The starting design is a 113-residue nanobody (VHH) modelled against a largely helical patch on a FAS1-like dehydratase domain-containing protein from an Actinomycetota bacterium. Structures and outcomes alike come from computation, not from an assay.

Target sequence: MIDPAIVGKRITSSTDFTVNQDAITRFCQAIGERDDSIAPPTFSFTFIIAAFEETLKGAGVDWSRMVHGDQRFEIREPIKAGDKLSISSTVESVRSAAGNELVTVRADIEREGQEIIHAWSTLVVRG

Starting design: DVQLQASGGGSVQAGGSLRLSCVASQNVDSFYQMGWYRQVPGSQRERVALINHVGTNYAGSVEGRFTISRDNAKNSIYLQMNNLKPEDSAVYYCRAFLRRFYWGQGTQVTVSS

The predicted pose of the binder on its target:
């Protein structure tokens, strides 16, 4: 059972992530995206899933039953080659529905002190 | 469905080296993240090393001694373990994330003093 006291917990990554063109190109090829001039929004999951794990550490999440549910992005600027990114993760809600627990976690991605992407992910932990 | 097969465990003396391999059933670049975890009896699995498209991350206890890498042509990731210590003895598991976490079977590493 996920501890609802975790709502509002926020963690900022201790290190920046550098994005190079090869990383964008390889990701695009793997998902069938032909345009690799910028990173597709889902590229951000390559580094934010660990932030979600860290933020939810000790909250009683059974990761073996977790499935990624709803996903929403608010994109002010796309990720591009050469970016150094900082990630913060915040637990926005925990609720129960139909025998499942639903956790909404928000990732804020910054480049040079500017927030460029917000991502909301619902993690469905099946009962 | 995603399948992961870890191998390369064994017994070595302290100071020795081992290389673990994890073969995935699909292109490793299709995962958002892969990594290695280890478990000693009576404890939870602990992170050893992670790899994604933007970099790598290591547990402090292994940093400088272990290296995670990938080989897309072989659908594999590796863990090169150098200067092994008895404290590194554990069952090692490969993990991948796409829509959920997938785990491989464990491979035993035993380091004798």
């Amino acid at each position: 059972m996920i501890d609802p006291a975790i709502v509002g917990k926020r963690i900022t990554s201790s290190t920046d992530f550098t994005v190079n063109q090869d990383a964008i190109t390889r990701f695009c090829q793997a998902i069938g995206e032909r345009d690799d001039s910028i990173a597709p929004p889902t590229f951000s999951f390559t580094f934010i899933i660990a932030a979600f794990e860290e933020t939810l550490k000790g909250a009683g999440v059974d990761w073996s039953r977790m499935v990624h549910g709803d996903q929403r992005f608010e994109i002010r600027e796309p990720i591009k080659a050469g970016d150094k990114l900082s990630i913060s993760s915040t637990v926005e809600s925990v609720r129960s529905a139909a025998g499942n627990e639903l956790v909404t976690v928000r990732a804020d991605i910054e480049r040079e002190g500017q927030e460029i992407i917000h991502a909301w992910s619902t993690l469905v932990v099946r009962g | 469905d995603v399948q992961l097969q870890a191998s390369g465990g064994g017994s070595v003396q302290a100071g020795g080296s081992l290389r673990l391999s994890c073969v995935a059933s699909q292109n490793v670049d299709s995962f958002y993240q892969m990594g290695w975890y280890r478990q000693v009896p009576g404890s939870q699995r602990e992170r050893v090393a992670l790899i994604n498209h933007v970099g790598t991350n290591y547990a402090g206890s292994v940093e400088g001694r272990f290296t995670i890498s990938r080989d897309n042509a072989k659908n594999s990731i590796y863990l090169q373990m150098n200067n092994l210590k008895p404290e590194d003895s554990a069952v090692y598991y490969c993990r991948a994330f796409l829509r959920r976490f997938y785990w491989g079977q464990g491979t035993q590493v035993t380091v004798s003093s």

Numbering is sequential along each chain and follows no antibody scheme. In the binder's CDR1, Asp29 forms a salt bridge with target Arg26, and Tyr32 lies against target Phe27, Thr42, Phe45 and Thr46. In CDR2, Asn52 and His53 hydrogen-bond to target Thr46, while Val54 meets a cluster of phenylalanines. In CDR3, Arg95 pairs with target Glu53, and Phe97 and Phe101 cover target Ile49 and Met66.

In round 1, the R99G variant is predicted to bind about as well as the starting design. Binder Arg99 hydrogen-bonds to target His68 backbone to backbone, and glycine keeps that bond, so the side chain appears dispensable. The edit is not adopted.

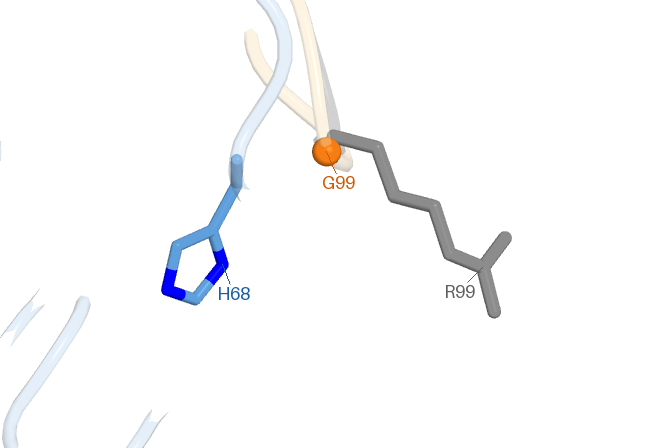
R99G beside target His68, with the old side chain in gray, the new residue in orange and the target in blue. These views use one predicted model apiece and draw its polar contacts as dashes; the discussion ignores those that don't recur across predictions.

Under Y32S and R99M in round 2, predicted affinity goes down. Of the tyrosine's contacts, binder Ser32 keeps only target Phe45, and Met99 also settles against Phe45 while losing the bond to target His68. Either loss could be responsible, and both edits are dropped.

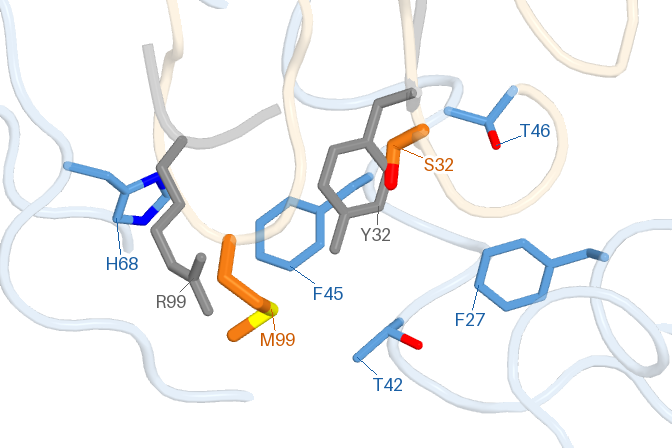
Y32S and R99M with target Phe27, Thr42, Phe45, Thr46 and His68.

If the binder takes on R95K, as in round 3, its engagement will likely be impaired. Lysine still forms the salt bridge with target Glu53, so the contacts do not explain the decline, though it suggests that charge alone is insufficient. Arginine stays.

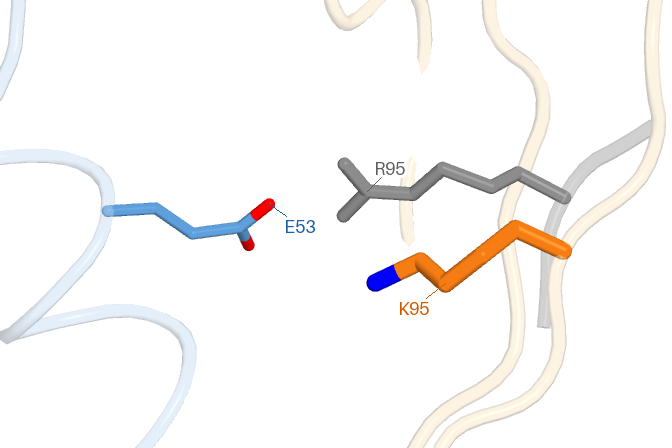
R95K beside target Glu53.

In round 4, the binding prediction for Y32H with F97Y is no change. Binder His32 retains most of the tyrosine's contacts, including the backbone hydrogen bond to target Thr46. Binder Tyr97 stays on target Ile49 and exchanges contact with Met66 for a hydrogen bond to His68. Keeping a ring at both positions may explain the tolerance, but neither edit is carried forward.

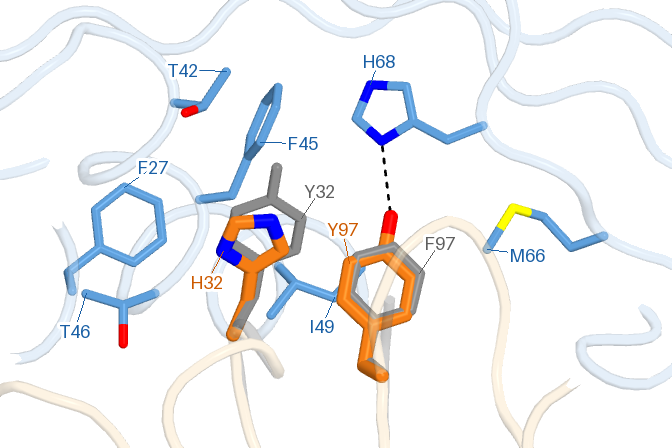
Y32H and F97Y with target Phe27, Phe45, Thr46, Ile49, Met66 and His68.

The binder with L50M, in round 5, is predicted to be comparable to the best design so far. Neither leucine nor methionine makes a lasting contact with the target from this CDR2 position, and leucine is retained.

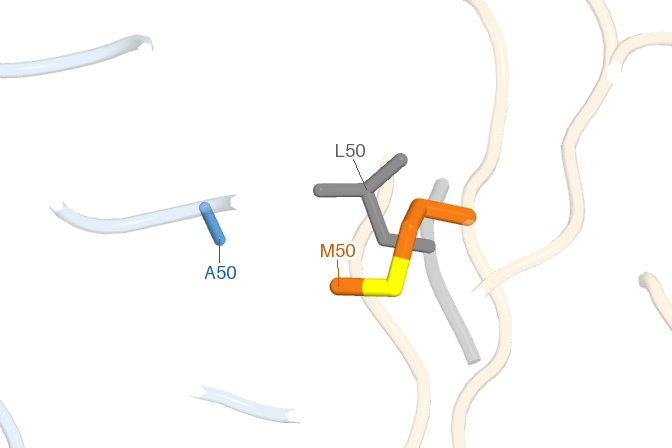
The binder's L50M edit, shown with target Ala50.

In round 6, the variant with Q33L and R99G is predicted to bind more strongly than the best design so far. Binder Gln33 rests on target Ile49, whereas Leu33 reaches both Ile49 and Ala50. Binder Gly99 keeps the bond to target His68, and Val54 trades target Phe47 for Val19. Since R99G alone is neutral, the gain probably comes from leucine, which suits this nonpolar stretch of helix better than a polar amide. Both edits are carried forward.

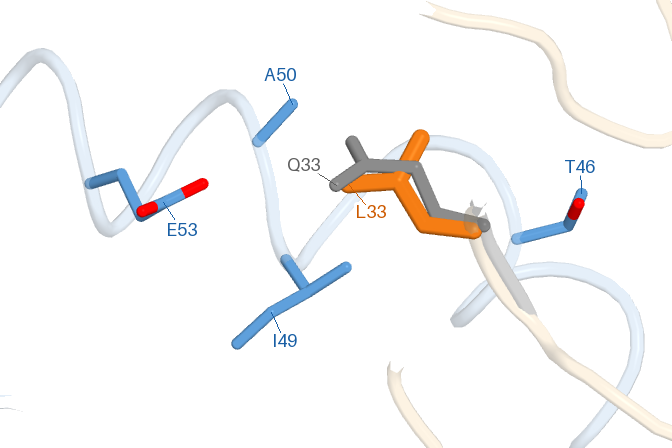
Q33L with target Thr46, Ile49, Ala50 and Glu53.

Under D29T and R100K in round 7, predicted affinity falls steeply, and the pair is rejected. The binder can no longer be placed reliably, so its new contacts are unknown. Threonine lacks the charge that pairs binder Asp29 with target Arg26, while binder Arg100 only grazes target Ser64 and Met66 before the edit. The salt bridge is the likelier cause, but the edits are not separated.

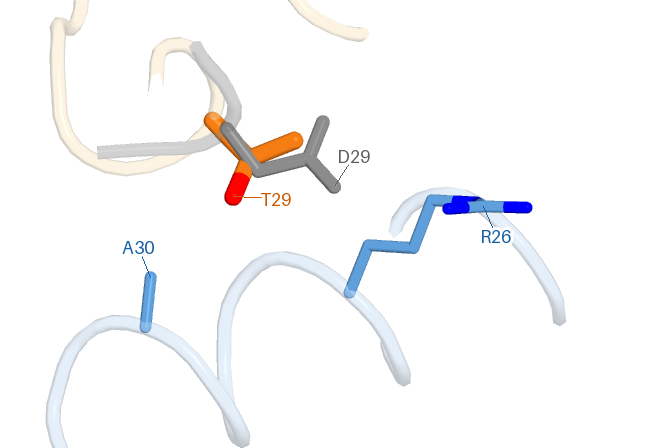
D29T with target Arg26 and Ala30.

With N52T in round 8, engagement is expected to be impaired. Binder Thr52 still touches target Thr46 but lacks the hydrogen bond that asparagine makes to its backbone, perhaps because the shorter, branched side chain cannot reach. Asparagine stays.

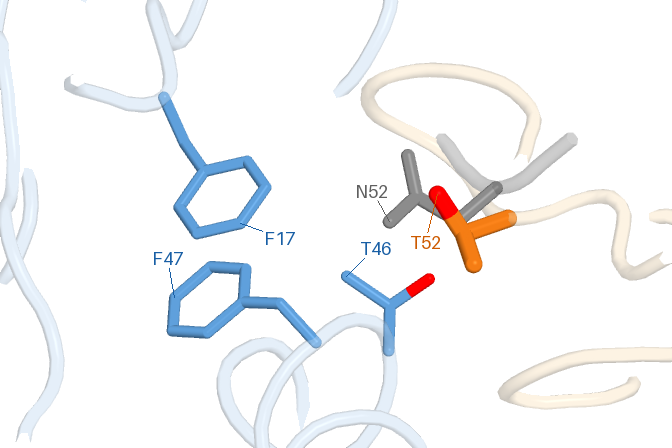
N52T with target Phe17, Thr46 and Phe47.

In round 9, the binding prediction for F97V with G99F is a large loss. Binder Phe97 spans target Phe45, Ile49 and Met66, whereas valine reaches only Ile49. Binder Phe99 merely brushes target His68, without the backbone bond. Both changes plausibly loosen CDR3, and neither is kept.

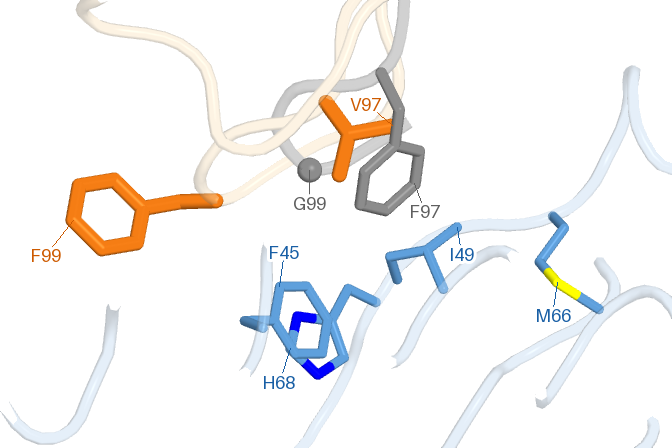
F97V and G99F with target Phe45, Ile49, Met66 and His68.

The binder with L33T and G99H, in round 10, is predicted to be far weaker than the best design so far and is discarded. Smaller and more polar than leucine, binder Thr33 gives up the close packing against target Ile49 and Ala50, while His99 loses the bond to target His68. The share of each edit is unresolved.

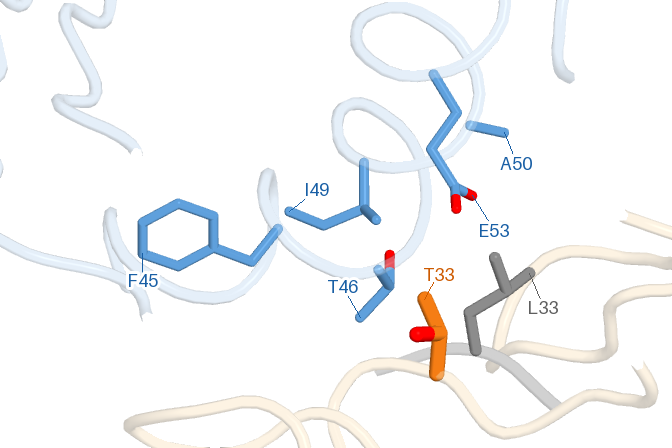
L33T with target Phe45, Thr46, Ile49, Ala50 and Glu53.

In round 11, the variant with Y32H and G99T is predicted to bind much more weakly than the best design so far. Binder His32 keeps target Phe27 and Phe45 but hydrogen-bonds to Thr42 instead of Thr46, and binder Thr99 loses the bond to target His68. The tolerance of Y32H in round 4 casts suspicion on G99T, although the backgrounds differ. Both edits are dropped.

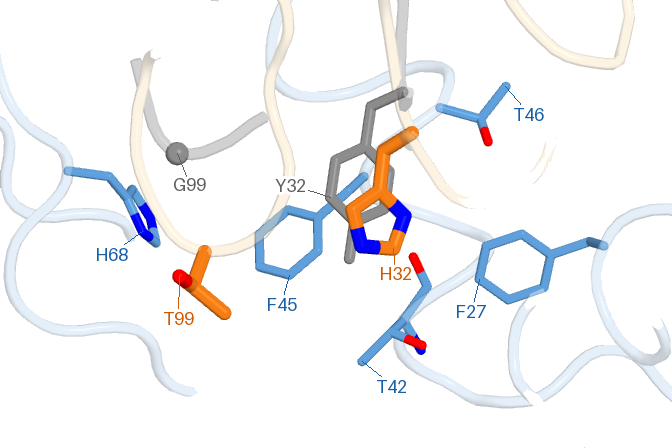
Y32H and G99T with target Phe27, Thr42, Phe45, Thr46 and His68.

Under R95H in round 12, modelled affinity goes down. Histidine, shorter and mostly uncharged, loses the salt bridge with target Glu53 and only skims target Trp63. Together with R95K, this suggests that the site favors the reach and guanidinium group of arginine, which is retained.

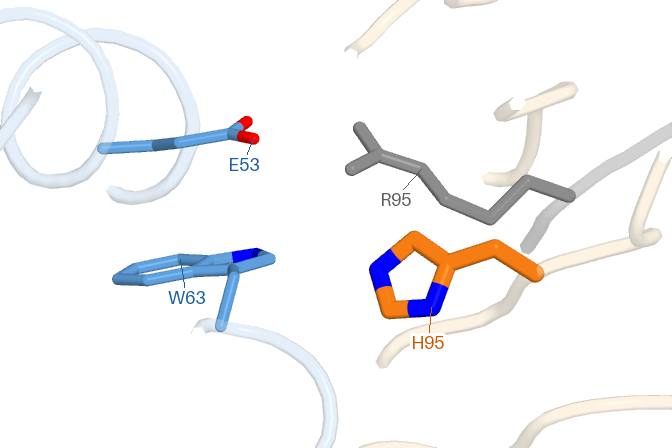
R95H with target Glu53 and Trp63.

If the binder takes on F97V alone, as in round 13, its engagement will likely be severely impaired. Valine again keeps target Ile49 but loses Phe45 and Met66, and binder Tyr32 comes away from target Thr46. Removing the ring is thus enough for a large predicted loss, possibly because it also helps seat the neighboring loop. Phenylalanine stays.

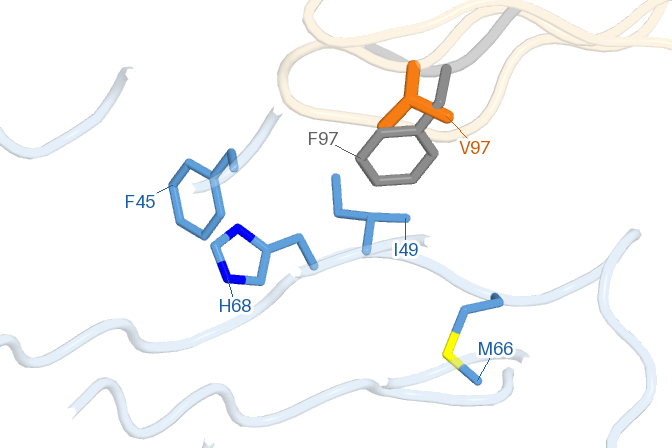
F97V with target Phe45, Ile49, Met66 and His68.

In round 14, the binding prediction for Y32N with L33F is a large loss. Binder Asn32 gains a hydrogen bond to the backbone of target Thr42 but leaves Phe27 and Thr46. Binder Phe33 holds target Ile49 without Ala50, and the bond from Gly99 to target His68 disappears. The missing ring at position 32, the extra bulk at 33, or both may be responsible. Neither edit is kept.

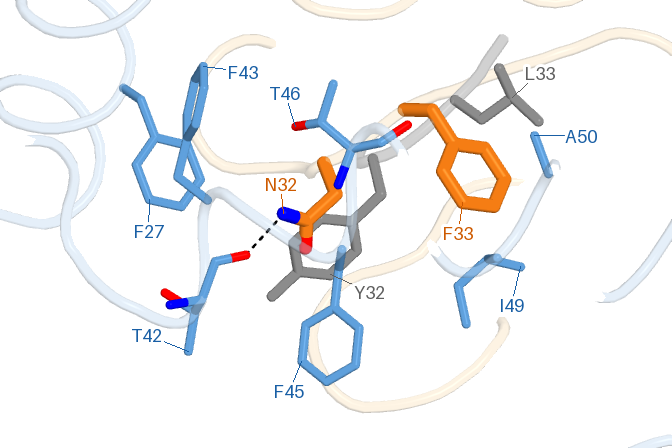
Y32N and L33F with target Phe27, Thr42, Phe45, Thr46, Ile49 and Ala50.

The binder with N52T and H53F, in round 15, is predicted to be weaker than the best design so far. Binder Thr52 hardly reaches target Thr46. Binder Phe53 lies against target Arg26, Phe27 and Thr46 but lacks the histidine's hydrogen bonds and its contact with Phe43. Round 8 suggests that N52T could account for the decline, and the pair is set aside.

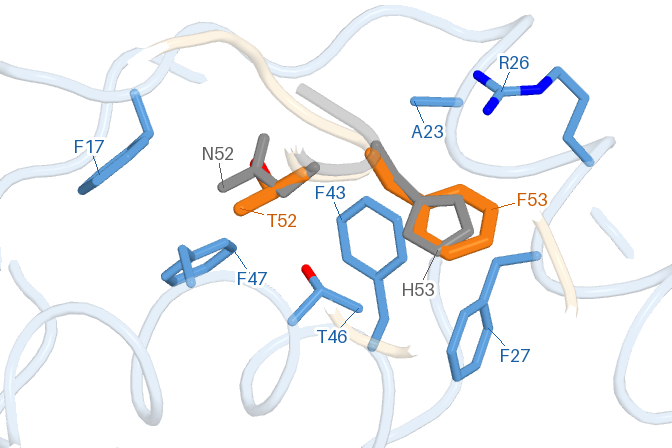
N52T and H53F with target Phe17, Arg26, Phe27, Phe43, Thr46 and Phe47.

In round 16, the H53F variant is predicted to bind more strongly than the best design so far. With Asn52 in place, binder Phe53 keeps its backbone hydrogen bonds to target Arg26 and Thr46 and its packing against Phe27, Phe43 and Thr46. It gives up the histidine's side-chain bond to Thr46 and adds packing against Arg26. A larger, nonpolar ring seems to suit this aromatic patch, which further implicates N52T in round 15. The edit is adopted, although binder Leu33 no longer reaches target Ala50.

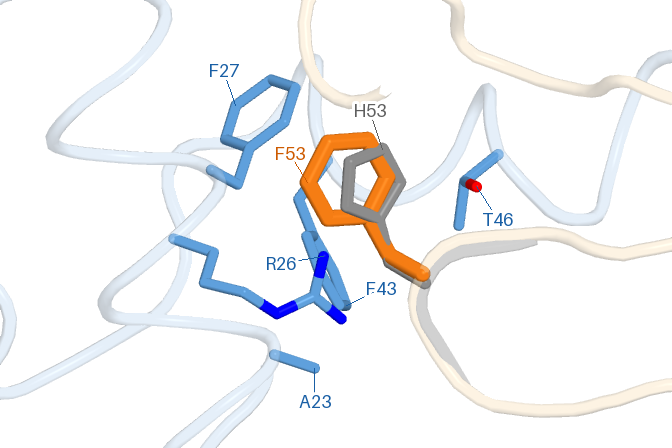
H53F with target Ala23, Arg26, Phe27, Phe43 and Thr46.

The best design overall carries Q33L, H53F and R99G. It has a confidently modelled interface and is predicted to bind more strongly than the starting design.

Final design: DVQLQASGGGSVQAGGSLRLSCVASQNVDSFYLMGWYRQVPGSQRERVALINFVGTNYAGSVEGRFTISRDNAKNSIYLQMNNLKPEDSAVYYCRAFLGRFYWGQGTQVTVSS

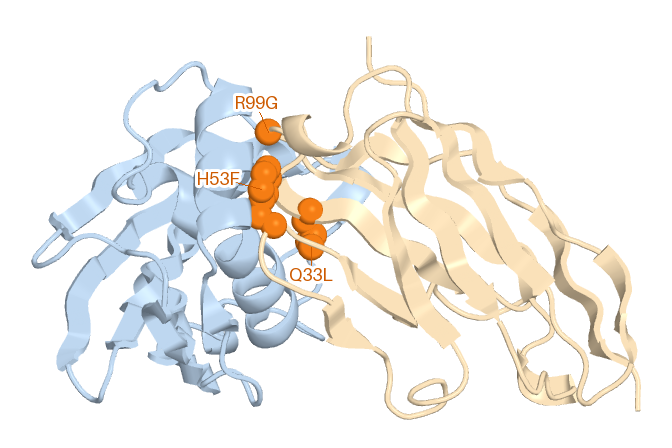
The final complex, with the target in pale blue, the binder in pale orange and the side chains that differ from the start as orange spheres.

Against this target, the predictions favor nonpolar packing along the helices, supported by backbone hydrogen bonds and salt bridges. The preferred binder residues are leucine at 33 against target Ile49, phenylalanine at 53 against target Phe27 and Phe43, and aromatic rings at 32 and 97, facing target Phe27 and Ile49 respectively. Binder Val54 and Phe101 add further packing but are untested by edits. Among polar contacts, the predictions favor binder Asn52 for the backbone of target Thr46, Arg95 for target Glu53 and, less certainly, Asp29 for target Arg26.

At binder position 99, glycine or arginine can support the backbone bond to target His68. Variants with methionine, phenylalanine, histidine or threonine there all lose it, though each carries a second edit. The predictions argue most directly against valine at 97, threonine at 52, and lysine or histidine at 95, and, on the evidence of paired edits only, against small polar side chains at 32 and 33.